The target is a glyoxalase/bleomycin resistance protein/dioxygenase superfamily protein from Alphaproteobacteria.

Target sequence: MTAALGRIVIYTKKIDQMAEFYSRHFGFSVHRPDGDRLVELRPRDFGLTILLHPAAAPQAEGQSLIKLVFDIEDVGSFCARSRANGLTFGKIHQADGYVFANARDPSRNPIQISSRAFAQP

Starting nanobody, numbered sequentially along the chain: QVQLVESGGGLVQAGGSLKVSCAASGRAISRRIMAWFRQAPGKEREFVSGIDYFGSTLYADSVKGRFTISRDNTKNTVSLQMDSLKPEDTAVYYCAALGGYAGSAVDPESYKYWGQGTQVTVSS

Here is the predicted structure of the unmutated complex.
Amino acid sequence: MTAALGRIVIYTKKIDQMAEFYSRHFGFSVHRPDGDRLVELRPRDFGLTILLHPAAAPQAEGQSLIKLVFDIEDVGSFCARSRANGLTFGKIHQADGYVFANARDPSRNPIQISSRAFAQP
Amino acid sequence: QVQLVESGGGLVQAGGSLKVSCAASGRAISRRIMAWFRQAPGKEREFVSGIDYFGSTLYADSVKGRFTISRDNTKNTVSLQMDSLKPEDTAVYYCAALGGYAGSAVDPESYKYWGQGTQVTVSS
């Protein structure tokens, strides 16, 4: 039996802004179970669940060494649509056989869209 | 860019079983969400089952427990084992690959690449 990576917990002072952000830009559905202070961001079909956890007042934002990467075949079109919806990515970087662009969520955590998953050797 | 070829369709009696297969080719196609859709005469194309490249599966409620989607990474194929077939399962079955700018895996509009389809007919 092998354990699967099923959930990522993100500590944030901006629970509602974060839920709206991931729902609007990446299609997560927002679930707020009764009696639970965690907010679940469930992927629409496949993928990991993000759990939003309240952060303590002294915790600094933007200190994560972990970047969330979303697999997108057409990075350019995604950037254009995201900009129209209020999320601006940085420049599109060319790598060996794929492209990617970076941004930050409302808590300043790094995120990326990348076509690497669709590249062939 | 991506070619999908279905095979394995045919005529089967109700209660029987049939396996359809989809061979995929092209760049990064083995790393895509793959799905089966079906279309009966006079109806819209509907989602049947999907599988990601990690092996996680998704099924329409109408086929849960009767159909099993699987993939073979070495042959770059996706298969749909259909058991306990009913006349209502009669349709053209299409293999599809999710595009990189995709919405829901259950919506046919999310899929960029489609096969030509294979007919499955379930007789009474």

All structures and binding outcomes here are computed predictions, not laboratory measurements.

We begin with Ile29Leu+Arg32His+Tyr53His, which ranks higher than the starting nanobody. The start has no reliable placement on the target, but this mutant does. In CDR1, His32 hydrogen-bonds to target Glu73 and rests against target Phe118, a pairing that suits a polar, aromatic ring. Leu29 in CDR1 and His53 in CDR2 make no lasting contact, though they may act indirectly, so no single edit gets the credit. This mutant becomes the reference, the design we build on and compare against.

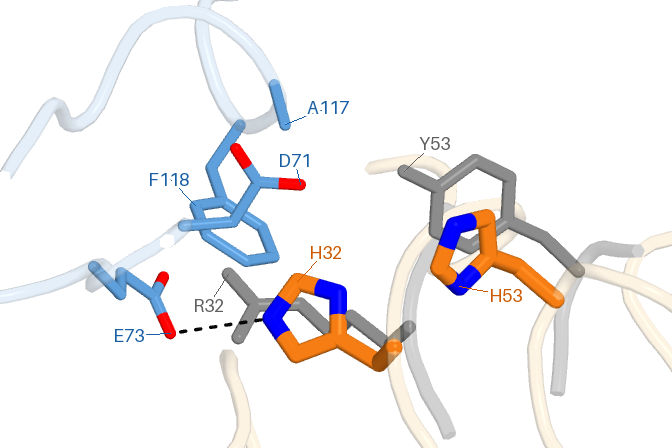
Arg32His and Tyr53His with target Asp71, Glu73, Ala117 and Phe118, showing old side chains in gray, new ones in orange and target residues in blue. In every panel, a dashed line is a polar contact in that particular model; the text follows the consensus of the predictions, so the two can differ.

With Arg31Pro+Gly99Ser+Ser104Tyr, predicted binding is sharply reduced. In the reference, Arg31 of CDR1 lies against target Ala117 and Phe118. In CDR3, Gly99 skims target Ile72, Glu73 and Phe118, while Ser104 hydrogen-bonds to target Asp45. Proline could distort CDR1, and the other edits could disturb CDR3, but the mutant's placement is too uncertain to tell. We keep the reference.

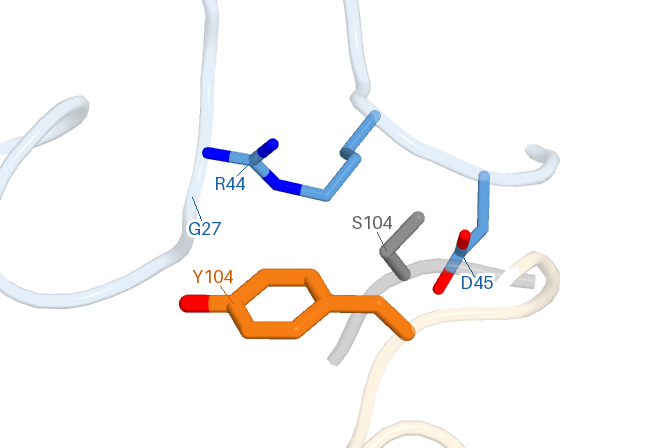
Ser104Tyr with target Gly27, Arg44 and Asp45.

Arg27Lys+Asp52Ser+Tyr113Ile ranks far lower. Each CDR has a contact at stake: Arg27 forms a salt bridge with target Glu73, hydrogen-bonds to the backbone of target Phe118 and leans on target Gln120; Asp52 lies against target Phe46; and Tyr113 both touches and hydrogen-bonds to target Glu73. Isoleucine cannot supply that hydroxyl bond, but without a dependable model of the complex, the cause stays open. The edits are dropped.

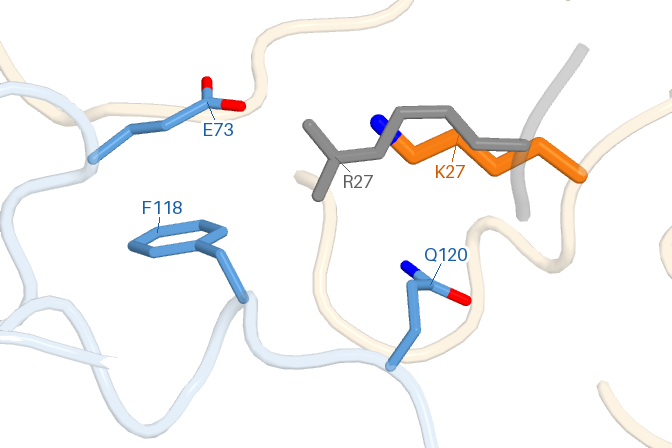
Arg27Lys with target Glu73, Phe118 and Gln120.

The single edit Arg31Ser is predicted to be beneficial. Like arginine, serine sits against Ala117 and Phe118 in a short target helix, and it adds a hydrogen bond to that alanine's backbone. A small polar side chain seems to fit this spot better than a long, charged one. Ser31 joins the reference.

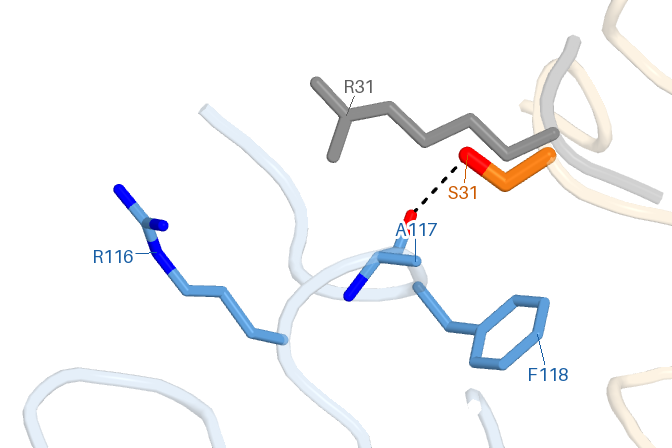
Arg31Ser with target Arg116, Ala117 and Phe118.

Under Ser31Arg+Ile33Ala+Gly99Thr, the modelled interface deteriorates severely, and no clear binding mode survives. The mutant undoes the serine gain, shortens the CDR1 isoleucine that meets target Phe46, and puts a branched side chain on Gly99, whose backbone now bonds to that of target Glu73. Any of these could contribute, and none is kept.

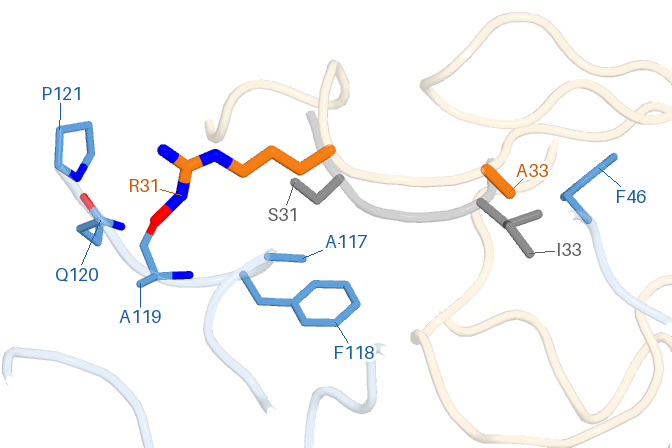
Ser31Arg and Ile33Ala with target Phe46 and Ala117 through Pro121.

Ser56Lys+Gly100Lys+Tyr113Phe is far inferior by the score. In the reference, Ser56 of CDR2 touches target Phe46, and Gly100 of CDR3 grazes target Asp71, Ile72 and Phe118. Lysine may be too long for these places despite the nearby acids, and phenylalanine lacks the hydroxyl that Tyr113 offers target Glu73. The mutant cannot be placed reliably, and the reference stands.

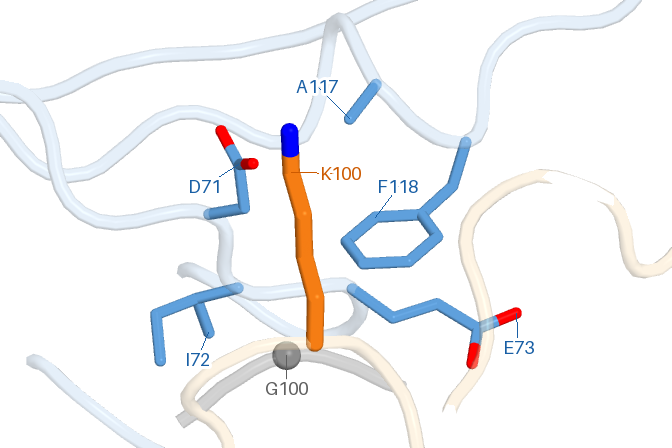
Gly100Lys laid onto the reference pose, with target Asp71, Ile72, Glu73 and Phe118.

For Leu98Ile+Tyr101Leu+Ser104Arg, all in CDR3, predicted binding is improved. Ser104 touches target Arg44 and hydrogen-bonds to target Asp45; arginine lies against both and makes a salt bridge with the aspartate, at the price of approaching a like charge. Tyr101 contacts target Phe26, Gly27 and Asp71, whereas leucine rests on target Asp45. Ile98 gains a faint touch on target Glu73, and the nanobody's Ala105 leaves target Phe46. The salt bridge plausibly outweighs the losses, though it is not tested alone. All three edits enter the reference.

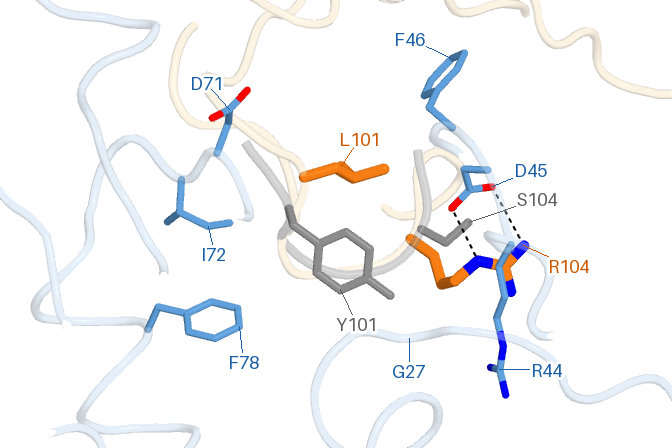
Tyr101Leu and Ser104Arg with target Gly27, Arg44, Asp45, Phe46 and Asp71.

Ala28Gly+His32Arg+Ser56Asp ranks lower. Locally, CDR1 gains: Gly28 makes a backbone hydrogen bond with target Gln120, which alanine only brushes, and Arg32 turns histidine's hydrogen bond with target Glu73 into a salt bridge. But the nanobody's Arg27 and Gly99 lose their bonds to that glutamate, and Ser31 slips off target Phe118. Asp56 still touches target Phe46, and holding a carboxylate against a nonpolar ring may be costly. The reference is unchanged.

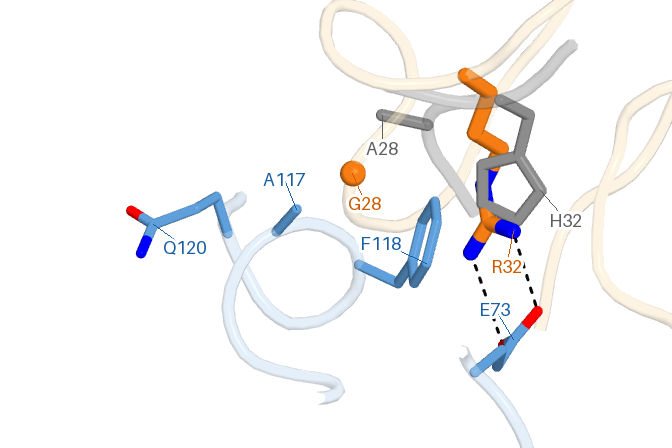
His32Arg and Ala28Gly with target Glu73, Ala117, Phe118 and Gln120.

His32Arg+Gly50Ala+Ser56Asp is predicted to be strongly deleterious. Arg32 again pairs with target Glu73, with the same losses at the nanobody's Arg27, Ser31 and Gly99. In CDR2, Ala50 presses on target Phe46, which glycine hardly reaches, and Asp56 meets the same ring. Crowding or charge there may be the problem, so we set this mutant aside.

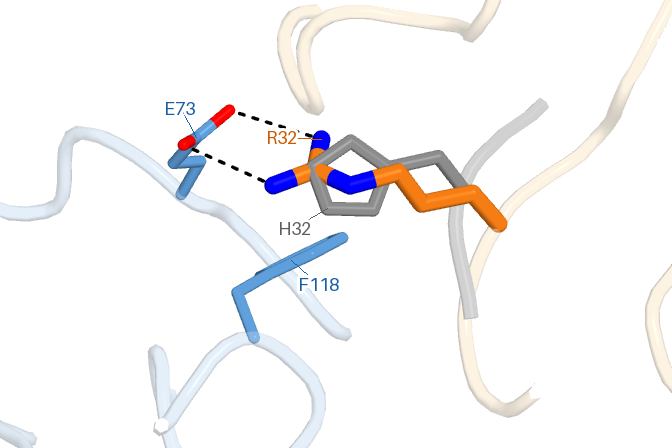
His32Arg with target Glu73 and Phe118.

With Ala28Gly+Leu29Ile+Ser56Asp, predicted binding is greatly reduced. Here Gly28 finds no stable partner, position 29 has none before or after, and Asp56 keeps only a trace of serine's contact with target Phe46. These small shifts do not explain so large a drop, although Ser56Asp is now common to three losing mutants. We stay with the reference.

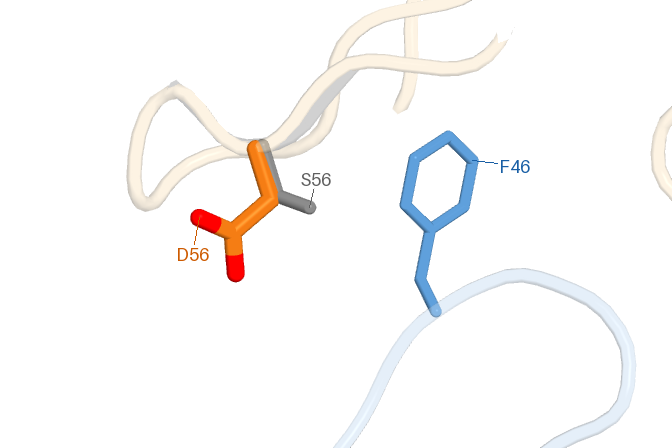
Ser56Asp with target Phe46.

Gly50Phe+Asp52Ser+Ser56Pro ranks far lower and leaves the nanobody without a convincing position. All three CDR2 residues border target Phe46 in the reference, Gly50 only lightly. A bulky ring may take the space that the target's phenylalanine needs, and proline may bend the loop. Nothing carries forward.

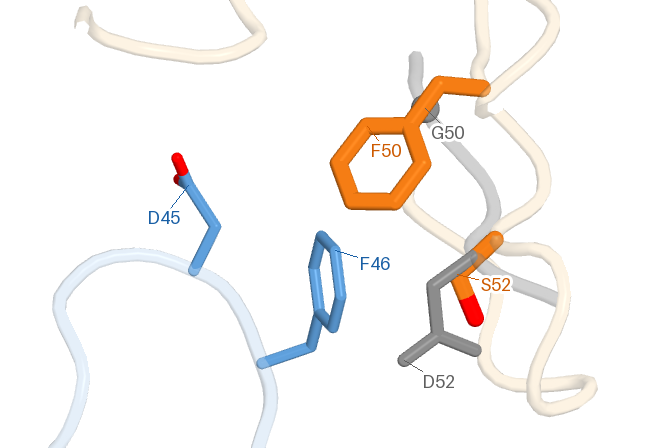
Asp52Ser and Gly50Phe with target Asp45 and Phe46.

With Ala28Gly+His32Arg+Val106Thr, the modelled interface improves. Gly28 bonds backbone to backbone with target Gln120, and Arg32 forms its salt bridge with target Glu73 while staying against target Phe118. In CDR3, Thr106 just reaches target Asp45, where valine has no steady contact. The nanobody's Arg27, Ser31 and Gly99 suffer the familiar losses, but its Gly100 backbone now hydrogen-bonds to target Glu73 and Asp74.

Compare Ala28Gly+His32Arg+Ser56Asp: the same CDR1 pair loses with one companion and wins with another. That adds to the suspicion of Asp56, although Thr106 may also help. This mutant becomes the reference.

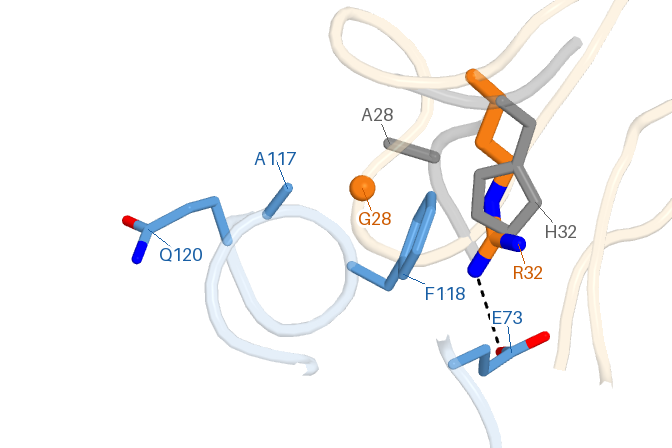
His32Arg and Ala28Gly with target Glu73, Ala117, Phe118 and Gln120.

On its own, Arg27Lys is predicted to be about neutral. Arg27 now hydrogen-bonds to the backbone of target Ala119, while lysine merely skirts target Phe118, Ala119 and Gln120. That bond apparently adds little here, at least when the positive charge remains. The reference keeps arginine.

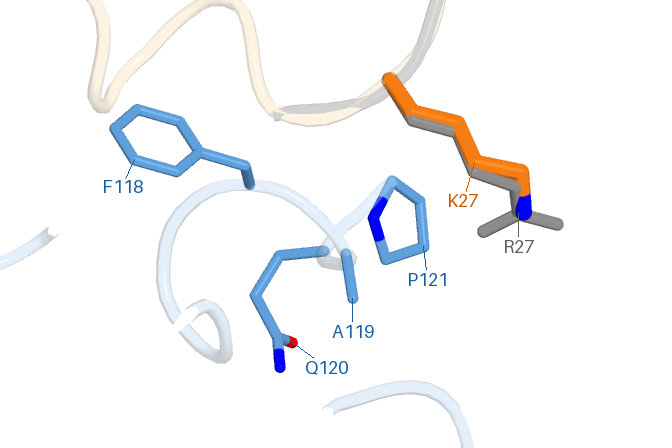
Arg27Lys with target Phe118, Ala119, Gln120 and Pro121.

Ser56Leu+Gly103Ile+Thr106Ile is markedly inferior by the score. Leu56 still touches target Phe46, and both CDR3 isoleucines stay at the fringe of target Asp45, with Ile103 also grazing target Arg81. The extra hydrophobic bulk buys little contact, while Gly100 loses its bond to the backbone of target Glu73, perhaps because CDR3 shifts. The edits are discarded.

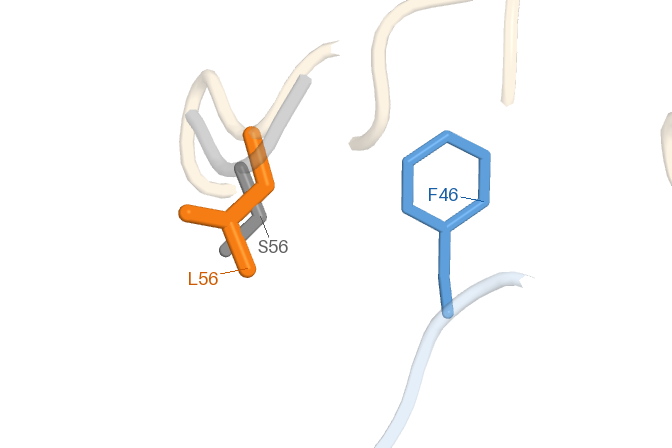
Ser56Leu with target Phe46.

For Arg27Val+Ser31Phe+Ile51Phe, predicted binding is steeply reduced, and no trustworthy complex emerges. Valine and phenylalanine cannot replace the side-chain hydrogen bonds from Arg27 and Ser31 to the target backbone at Ala119 and Ala117. Ile51 scarcely meets target Phe46, so a ring there might instead upset CDR2 itself. The reference holds.

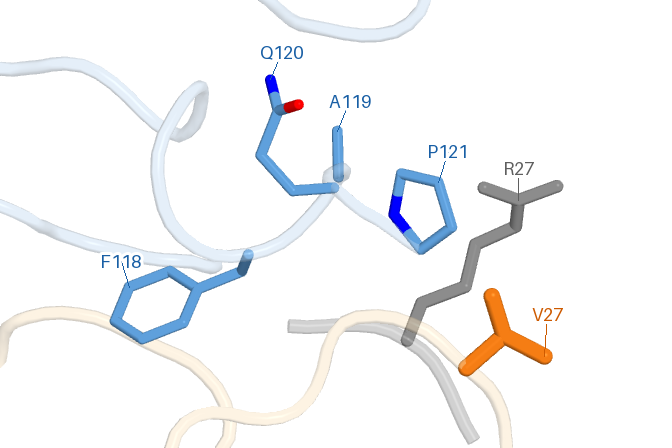
Arg27Val laid onto the reference pose, with target Phe118 through Pro121.

Gly99Lys+Gly100Leu+Tyr113His ranks far lower, with the binding mode unresolved. In the reference, Gly99 lies just within reach of target Glu73, Gly100 bonds to target Glu73 and Asp74, and Tyr113 also holds the glutamate. Side chains on the glycines may prevent this close approach, and histidine has less reach than tyrosine. We keep none of them.

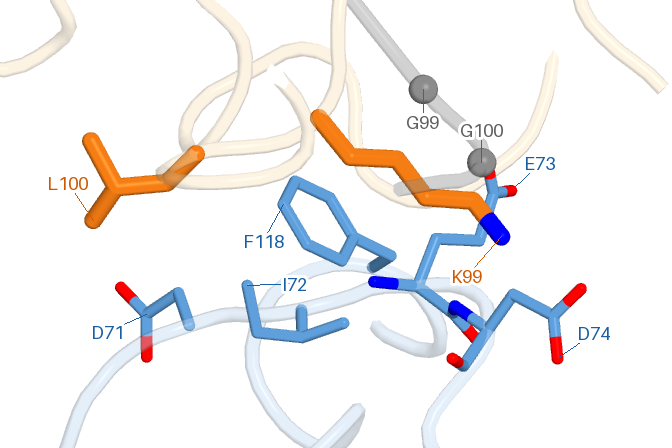
Gly100Leu and Gly99Lys laid onto the reference pose, with target Asp71 through Asp74 and Phe118.

Arg27Asn+Gly28Glu+Gly99Thr is predicted to be highly deleterious. It alters the residues that bond to the backbone of target Ala119 and Gln120, makes CDR1 more negative, and adds bulk beside target Glu73. Charge repulsion or lost glycine flexibility could be responsible, but the mutant's placement is too doubtful to decide. The reference remains.

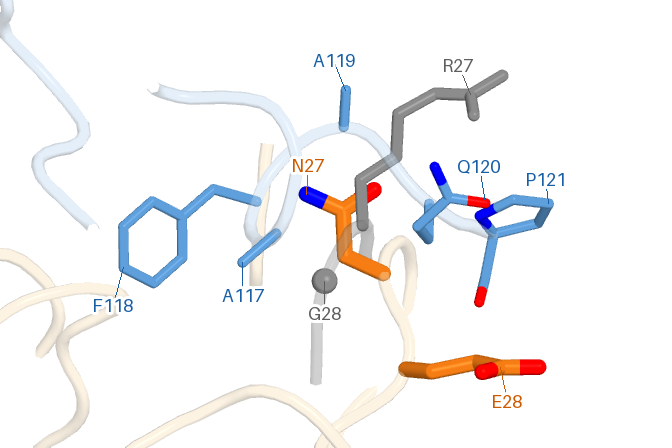
Arg27Asn and Gly28Glu laid onto the reference pose, with target Ala117 through Pro121.

The best design overall is therefore the starting nanobody with Ala28Gly+Ile29Leu+Arg31Ser+Tyr53His+Leu98Ile+Tyr101Leu+Ser104Arg+Val106Thr, position 32 having returned to arginine. It ranks far higher than the start, and its interface is predicted with confidence.

Final sequence: QVQLVESGGGLVQAGGSLKVSCAASGRGLSSRIMAWFRQAPGKEREFVSGIDHFGSTLYADSVKGRFTISRDNTKNTVSLQMDSLKPEDTAVYYCAAIGGLAGRATDPESYKYWGQGTQVTVSS

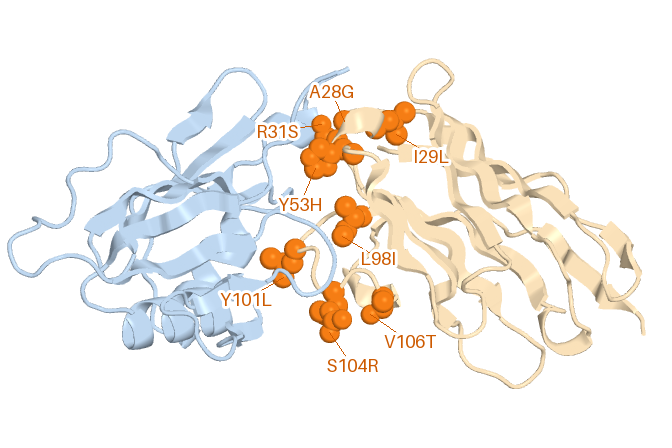
The whole final complex, with the target pale blue, the nanobody pale orange and side chains that differ from the start as orange spheres.

So what does this target want? Around its acidic loop at Glu73 and Asp74, the predictions favor a nanobody offering positive charge and hydrogen bonds: arginine at 32, tyrosine at 113 and an accessible backbone from glycines at 99 and 100. Histidine also serves at 32, and arginine's value there appears to depend on the accompanying edits. Along target Ala117 to Gln120, they favor small residues that bond to the backbone, namely Gly28 and Ser31, the latter being the only gain isolated by a single edit. Position 27 accepts arginine or lysine.

Target Phe46 is cradled by the nanobody's Ile33, Asp52, Ser56, Leu58 and Ala105, and the predictions favor keeping that set, with a small, neutral residue at 56. Next door, Arg104 supplies a positive partner for target Asp45, while the hydrophobic Leu101 ends up against the target helix at Ser77, Phe78 and Arg81.

The predictions argue against aspartate or bulky residues at nanobody position 56, large side chains at 31, and replacing Tyr113 or the glycines at 50, 99 and 100. Most of these warnings come from combined edits, so they apply more firmly to the combinations than to any one residue.